The bleomycin resistance protein from Alphaproteobacteria presented a chemically mixed site: a largely helical surface where alanines and leucines lay beside aspartates and arginines. A binder had to cover nonpolar side chains without stripping water from nearby charges and leaving them unpaired.

Target sequence: MPAALVPELYVSELARSLAFYCDLAGFEIRYERRDEAFAYIGLGTAELMLEEPVGRTWLTAALDHPYGRGINLQISVPDAGRLYAVFCDAGATIVNALEEKSYTRRDDTVLVRQFVVADPDGYLLRFAQIISEHTS

Starting minibinder, 63 residues: ESYAEAIARHINEMNDGKTIKSAKRQVRQFKRLVRLSKDPEDKALFKRELKKARARLKKLKAQ

In silico complex, binder last:
């Protein structure tokens, strides 16, 4: 089944964004539309669309860099520590260093290992690994 | 170290280039970067890396 929610992020340069998501974070390109500077990418069940804002765009207002104001995306990964090391080694902008944090949810408490990194345009990605779950 | 250099280094570290599958992945990654990069210095860097990756793949296929 395709994802019920697929964010579309406008990016300043598709090459830089694909390097970030695909070559560093491990996303795969599901398909592209080269004439639109567009790519559909996935990491497991997480799916994103990336597009340069050329031609027809769906924007509420002029897009001023940095992008991604007021939103962050949580993406579940099997090994947050390994991915954190990848981003650190590549010199990516780490917004929140690797941490373990407990969250109380409706019916349980989870221990999550996570970090926050900014992509080339300022979109914030929280890569999170569930370490344990305890029913309360 | 520039962003492009860090990306190239990472691709080379994560794909050991010792199998045809690994070498094909490197070629695909660098081809995409050459195609999409707008900065002439970045594009030149990725073209050099693509040439190396293609040579590696060719050598593996000849074995």

None of these binders was made or assayed, and all structures and outcomes were computed. Each variant was built on, and compared with, the best design so far, called the incumbent. All mutations were in the binder, which met the target mainly through its first two helices.

## Variant 1: Ile11→Val, Asp42→Ala

Ile11 in helix 1, which lay against target Asp23, became valine, and Asp42 in helix 3, which had no consistent target contact, became alanine. The pair gave a large predicted loss. No reliable binding geometry emerged, and the effects of the two mutations could not be separated.

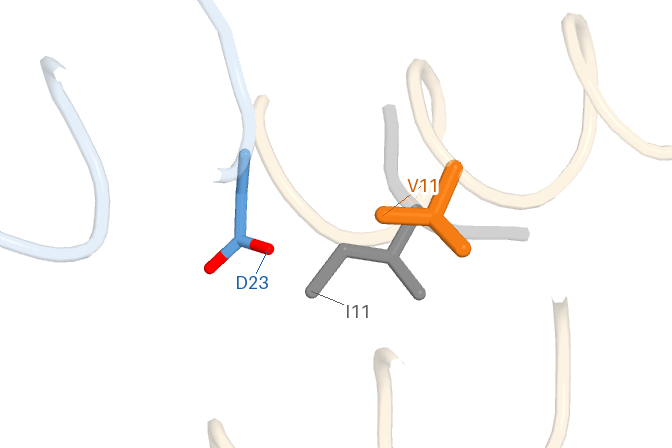
Ile11→Val beside target Asp23, with the old side chain in gray, the new one in orange and the target residue in blue. These views use one predicted model apiece and draw its polar contacts as dashes; the text counts only contacts that most of the models share.

## Variant 2: Arg9→Tyr

Tyrosine replaced Arg9 in helix 1, which formed a salt bridge with target Asp89 and hydrogen-bonded to its backbone. This was predicted to be strongly deleterious. The binder could not be placed with confidence, plausibly because a neutral aromatic ring cannot reproduce arginine's combination of charge and hydrogen-bond donors.

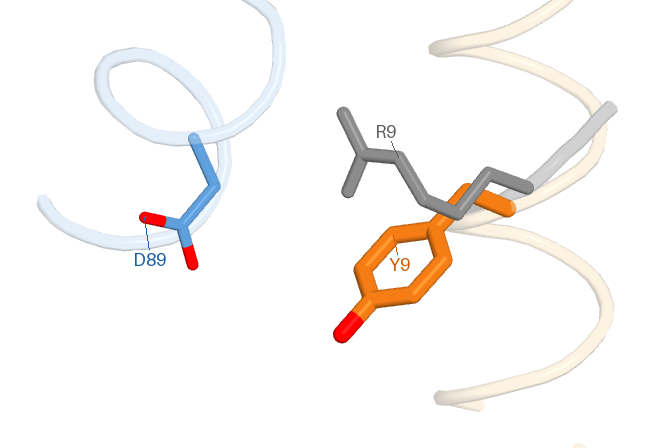
Arg9→Tyr beside target Asp89.

## Variant 3: Arg35→Lys

Arg35 in helix 2 paired with target Glu32 while resting against the like-charged target Arg34. Lysine here made a poorer predicted binder. Lys35 stayed against Arg34 but lacked the salt bridge, suggesting that the shorter side chain kept the repulsion without the compensating attraction.

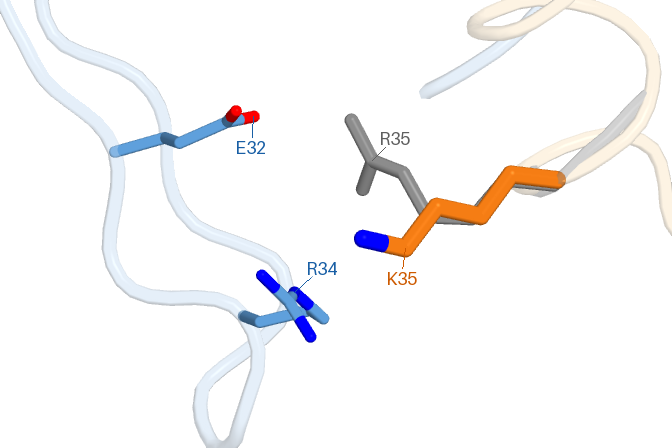
Arg35→Lys with target Glu32 and Arg34.

## Variant 4: Ile7→Val

Ile7 in helix 1, in contact with target Ala19 and Leu24, was shortened to valine. The result was a predicted gain, and this variant became the incumbent. Val7 kept only the Ala19 contact, while binder Arg32 gained one with target Ile29. Removing a methyl group may have let the helices settle more comfortably on the surface.

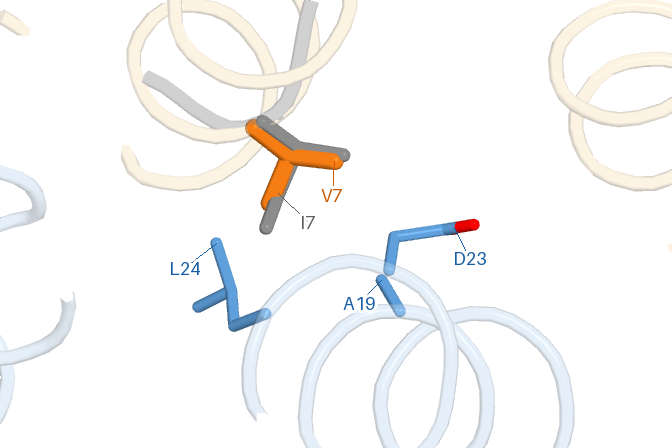
Ile7→Val with target Ala19, Asp23 and Leu24.

## Variant 5: Leu36→Ile

Leu36 in helix 2, which sat against target Ala15, was exchanged for its isomer isoleucine. A large predicted loss followed, with no dependable model of the complex. Both residues are hydrophobic, so shape was the likelier cause: isoleucine branches closer to the backbone and may have fitted poorly here.

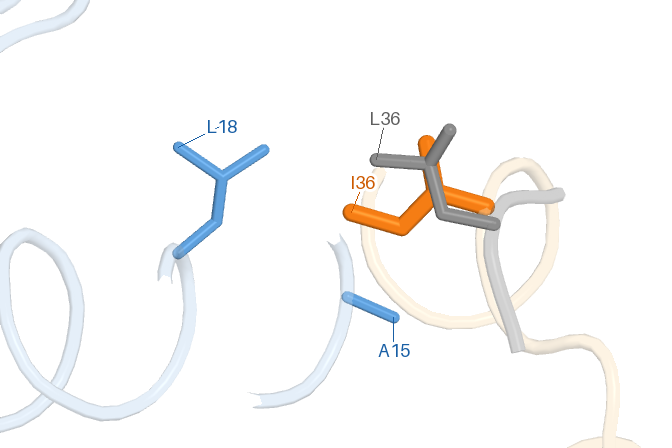
Leu36→Ile near target Ala15 and Leu18.

## Variant 6: Arg9→His, Ile11→Tyr

Histidine replaced Arg9, the partner of target Asp89, and tyrosine replaced Ile11, which touched target Asp23. This made a much poorer predicted binder, whose position on the target was uncertain. Short and mostly neutral, histidine probably could not sustain the salt bridge, although the bulky tyrosine may also have contributed.

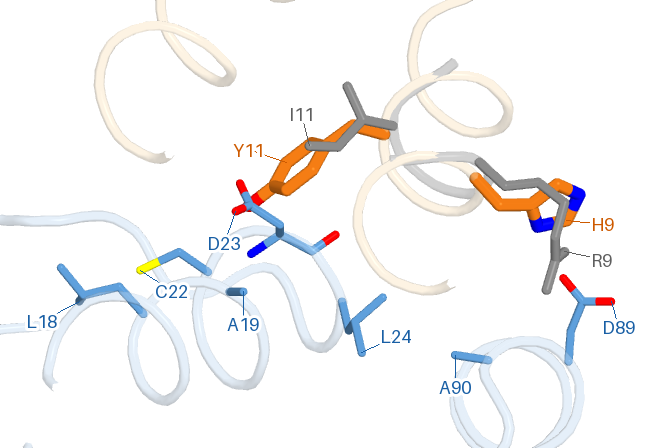
Arg9→His and Ile11→Tyr overlaid on the earlier design's pose, with target residues including Asp23 and Asp89.

## Variant 7: Arg9→Gln

Arg9, which engaged both the side chain and backbone of target Asp89, was mutated to glutamine. The mutation was predicted to be highly deleterious, leaving no well-defined complex. Glutamine can donate hydrogen bonds but is uncharged, so the position appeared to need arginine's charge, its reach, or both.

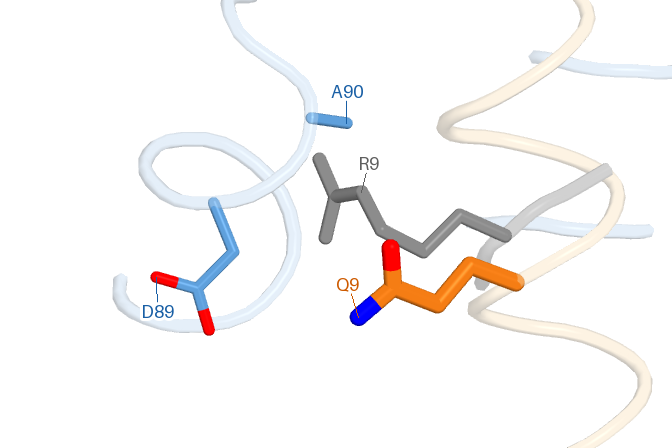
Arg9→Gln with target Asp89 and Ala90.

## Variant 8: Arg35→Lys, Leu36→Ser

In helix 2, lysine replaced Arg35, which contacted target Glu32 and Arg34, and serine replaced Leu36, which covered target Ala15. The predicted loss was large, and no trustworthy placement was found. Lysine had already been unfavorable alone, and a small polar serine may have compounded this by giving up nonpolar contact.

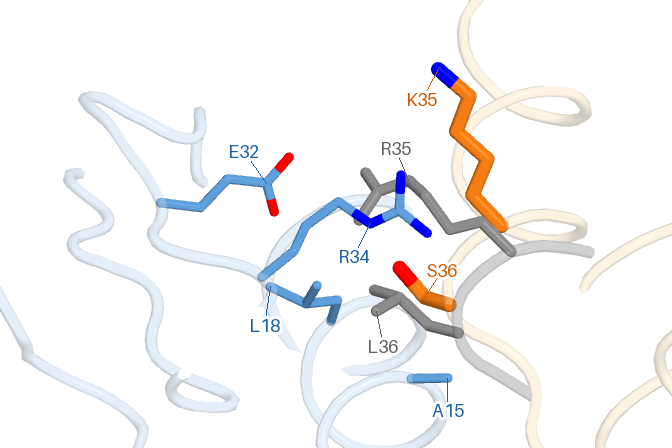
Arg35→Lys and Leu36→Ser with target Ala15, Leu18, Glu32 and Arg34.

## Variant 9: Ala6→Asn, Arg9→Glu

Ala6 in helix 1, next to target Ala90, became asparagine, while Arg9, paired with target Asp89, became glutamate. Together they produced a far poorer predicted binder. The binder shifted, bringing Asn6 against target Arg82 and Val86, and Glu9 against Arg82. Repulsion between Glu9 and target Asp89 could explain the move, though asparagine's added bulk could not be excluded.

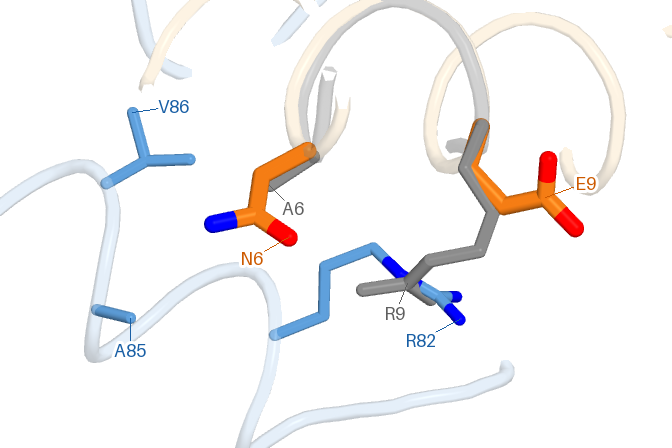
Ala6→Asn and Arg9→Glu with target Arg82, Ala85 and Val86, the old binder overlaid on the new pose.

## Variant 10: Leu33→Phe, Leu36→Ile

Leu33 in helix 2, which only grazed target Ala15, Ala19 and Asp23, became phenylalanine, and Leu36, against target Ala15, became isoleucine. The combination was predicted to be strongly deleterious. In a shifted arrangement, Phe33 met target Ala19 and Asp23, while Ile36 touched target Ala15 and Arg16 and made a backbone hydrogen bond to the latter. Binder Tyr3, however, lost its contacts with target Arg16 and Ala19 and met Ala90. The new contacts apparently did not repay the disruption.

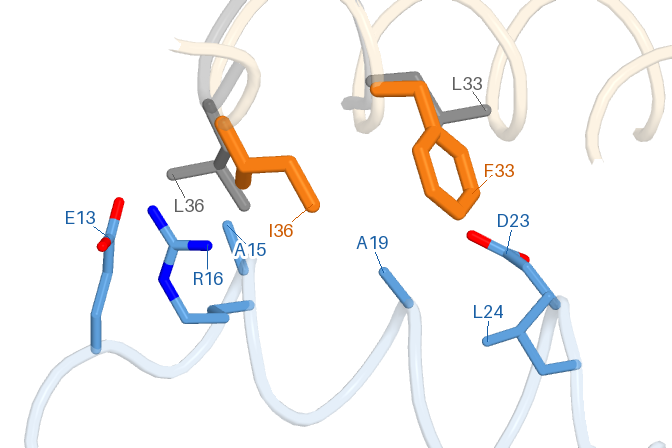
Leu33→Phe and Leu36→Ile near target Ala15, Arg16, Ala19 and Asp23, the old binder overlaid on the new pose.

## Variant 11: Tyr3→His, Leu36→Ile

Tyr3 in helix 1 lay against target Arg16 and Ala19 and hydrogen-bonded to the target backbone at Arg16 and Phe20. It became histidine, while Leu36, over target Ala15, became isoleucine. The outcome was a large predicted loss with an unresolved binding mode. Leu36→Ile had done as much alone, so little could be inferred about histidine.

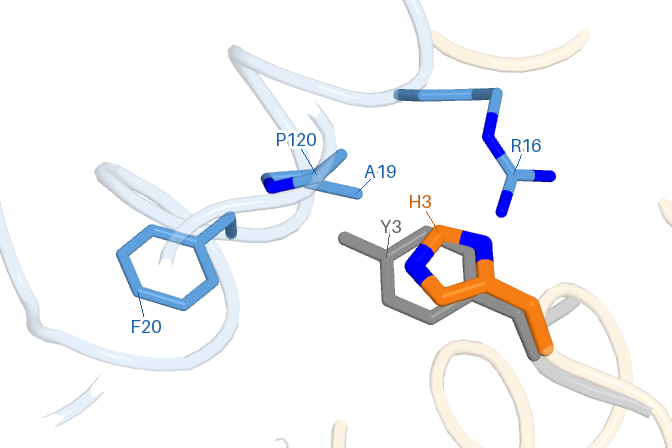
Tyr3→His overlaid on the earlier design's pose, with target Arg16, Ala19, Phe20 and Pro120.

## Variant 12: His10→Ile

His10 in helix 1 hydrogen-bonded to the backbone of target Asp23 and touched target Leu24 and Val86. Replacing it with isoleucine was predicted to be deleterious. Ile10 contacted target Leu24, Asp89 and Ala90, but in this setting the new packing seemed not to offset the missing hydrogen bond.

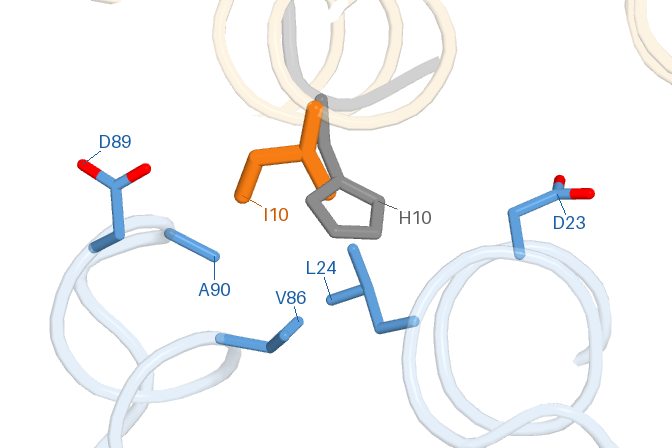
His10→Ile with target Asp23, Leu24, Val86, Asp89 and Ala90.

## Variant 13: Arg9→Tyr, Arg32→Lys

Tyrosine replaced Arg9 opposite target Asp89, and lysine replaced Arg32 in helix 2, which formed a salt bridge with target Asp23 and touched target Ile29. The variant was a much poorer predicted binder and had no convincing orientation. Since Arg9→Tyr alone had sufficed for such a result, the effect of lysine remained unknown.

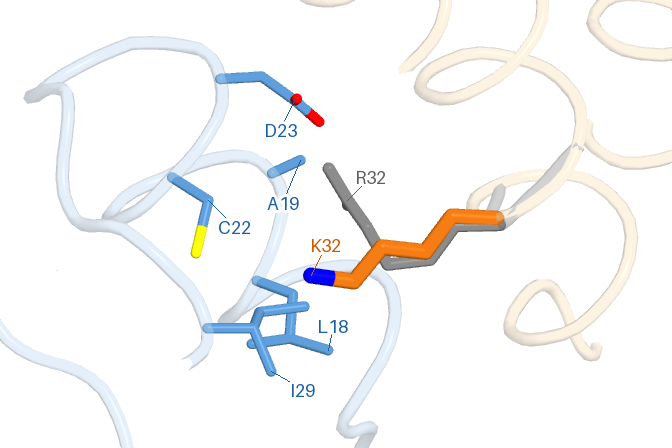
Arg32→Lys overlaid on the earlier design's pose, with target residues including Asp23 and Ile29.

## Variant 14: Glu13→Arg, Gln29→Glu

Binder Glu13 in helix 1, close to the similarly charged target Asp89, became arginine, and Gln29 in helix 2, hydrogen-bonded to target Asp23, became glutamate. These mutations brought a large predicted loss, and the complex could not be modelled reliably. Swapping a donor for a negative charge beside target Asp23 was a plausible cause, but neither mutation was examined alone.

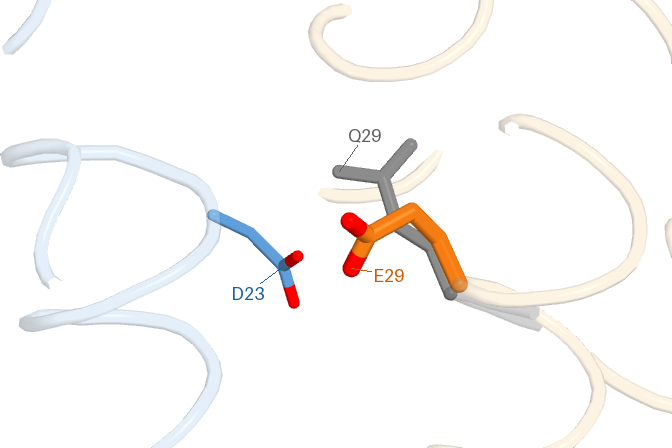
Gln29→Glu beside target Asp23.

## Variant 15: Glu13→Lys

Binder Glu13, whose carboxylate lay near that of target Asp89, was changed to lysine. This was predicted to be beneficial, and the variant became the incumbent, carrying Val7 and Lys13. Lys13 only brushed Asp89, so the gain probably reflected relief of repulsion more than a new direct contact.

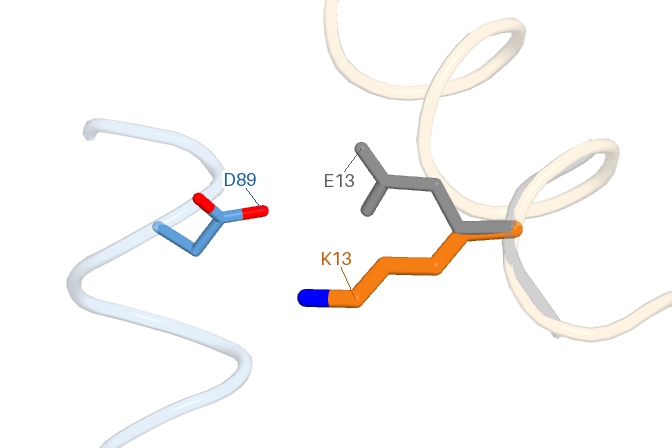
Glu13→Lys beside target Asp89.

## Variant 16: Arg32→Asn

Arg32, which paired with target Asp23 and reached target Ile29, was replaced by asparagine. A far poorer predicted binder resulted, with no secure placement. The short, neutral amide could not form the salt bridge and probably fell short of Ile29.

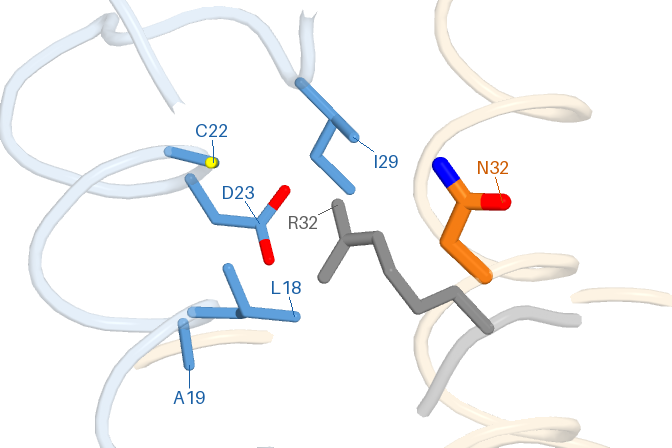
Arg32→Asn with target residues including Asp23 and Ile29.

## Variant 17: Arg35→Trp

Tryptophan replaced Arg35, the partner of target Glu32 and neighbor of target Arg34. The predicted loss was large. Trp35 still lay against Arg34 and removed the like-charge pairing, but the salt bridge was gone. As with lysine, losing the link to Glu32 was the likely cost.

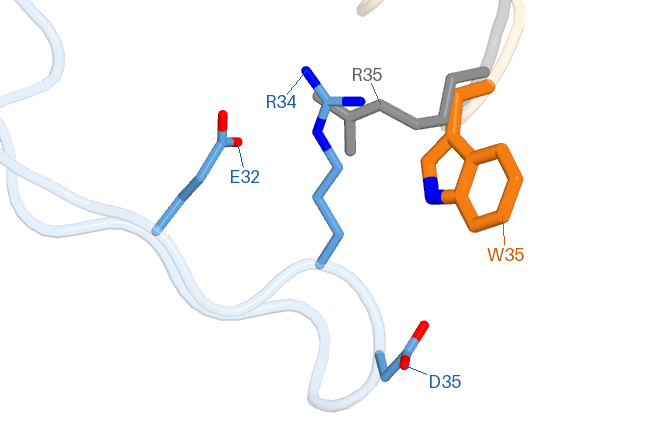
Arg35→Trp with target Glu32, Arg34 and Asp35.

## Variant 18: Tyr3→Leu

Tyr3, which covered target Arg16 and Ala19 and hydrogen-bonded to the target backbone, became leucine. The mutation gave a predicted loss. Leu3 retained only contact with Arg16, although binder Val7 now met target Asp23 and Leu24, and binder Leu33 met target Ala19. This packing apparently could not replace tyrosine's ring and hydroxyl group.

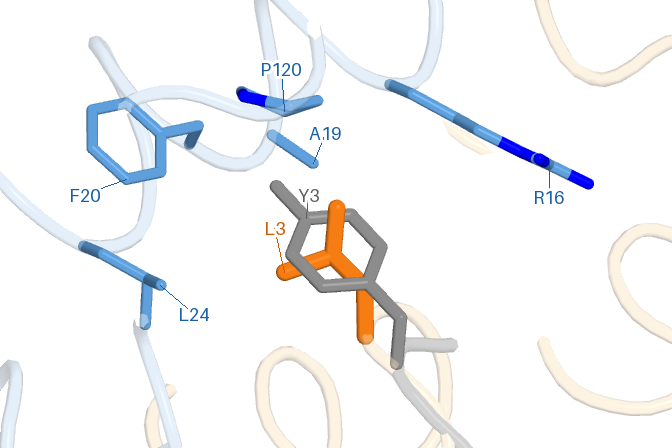
Tyr3→Leu with target residues including Arg16, Ala19 and Phe20.

## Variant 19: His10→Ile, Ser37→Phe

His10, which contacted target Asp23, Leu24 and Val86, became isoleucine, and Ser37, a loop residue after helix 2 that scarcely reached target Glu13 and Ala15, became phenylalanine. The pair made a better predicted binder and was carried forward. Ile10 again met target Leu24, Asp89 and Ala90, while Phe37 spread over target Ala15, Arg16 and Ala19. Binder Leu33 and Leu36 gained contacts with target Ala19 and Leu18, respectively. In exchange, binder Arg32 left target Ile29, and binder Lys38 lost its backbone hydrogen bond to target Glu13 and its salt bridge with target Glu52.

Because His10→Ile alone had been unfavorable, the nonpolar surface buried around Phe37 was the likelier source of the gain. However, Ser37→Phe was never examined alone, and the earlier comparison lacked Lys13, so the mutations may have acted together.

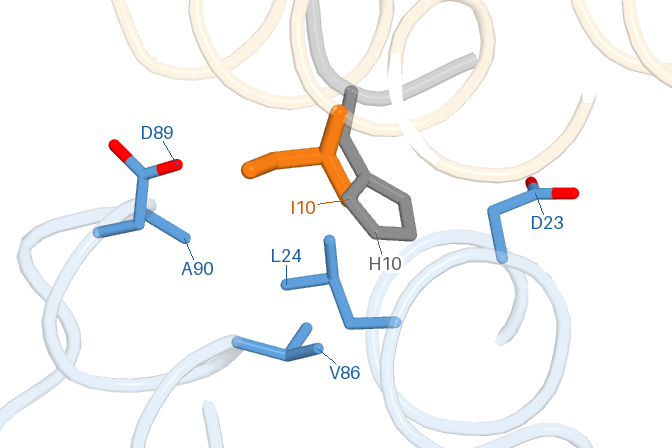
His10→Ile amid target Asp23, Leu24, Val86, Asp89 and Ala90.

## Final design

Variant 19 was the best overall and a far better predicted binder than the starting design. It combined Ile7→Val, His10→Ile, Glu13→Lys and Ser37→Phe. Its interface was modelled with confidence and included a salt bridge between binder Lys13 and target Asp89.

Final sequence: ESYAEAVARIINKMNDGKTIKSAKRQVRQFKRLVRLFKDPEDKALFKRELKKARARLKKLKAQ

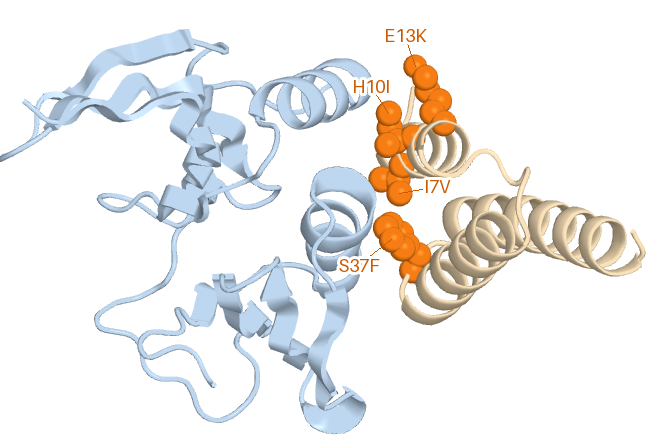
The final complex, with the target in pale blue, the binder in pale orange and side chains that differ from the start as orange spheres.

## What the predictions favored

The predictions favored positive side chains facing the target's carboxylates: binder Arg9 and Lys13 at target Asp89, binder Arg32 at target Asp23, and binder Arg35 at target Glu32. Binder Gln29 and Ile11 also met Asp23, though their individual importance was not established.

Among these charges, the preferred binder covered the target's alanines and leucines with closely fitted side chains. These were a tyrosine at position 3 that also hydrogen-bonded to the target backbone, compact residues at 6 and 7, leucine at 36, and phenylalanine at 37 together with isoleucine at 10.

The changes to avoid, on these predictions, were replacing any of the three arginines (even with lysine at 35), placing an acidic residue near target Asp89, branching close to the backbone at 36, and trading the hydrogen bonds at 3 or 10 for an aliphatic side chain with no other change.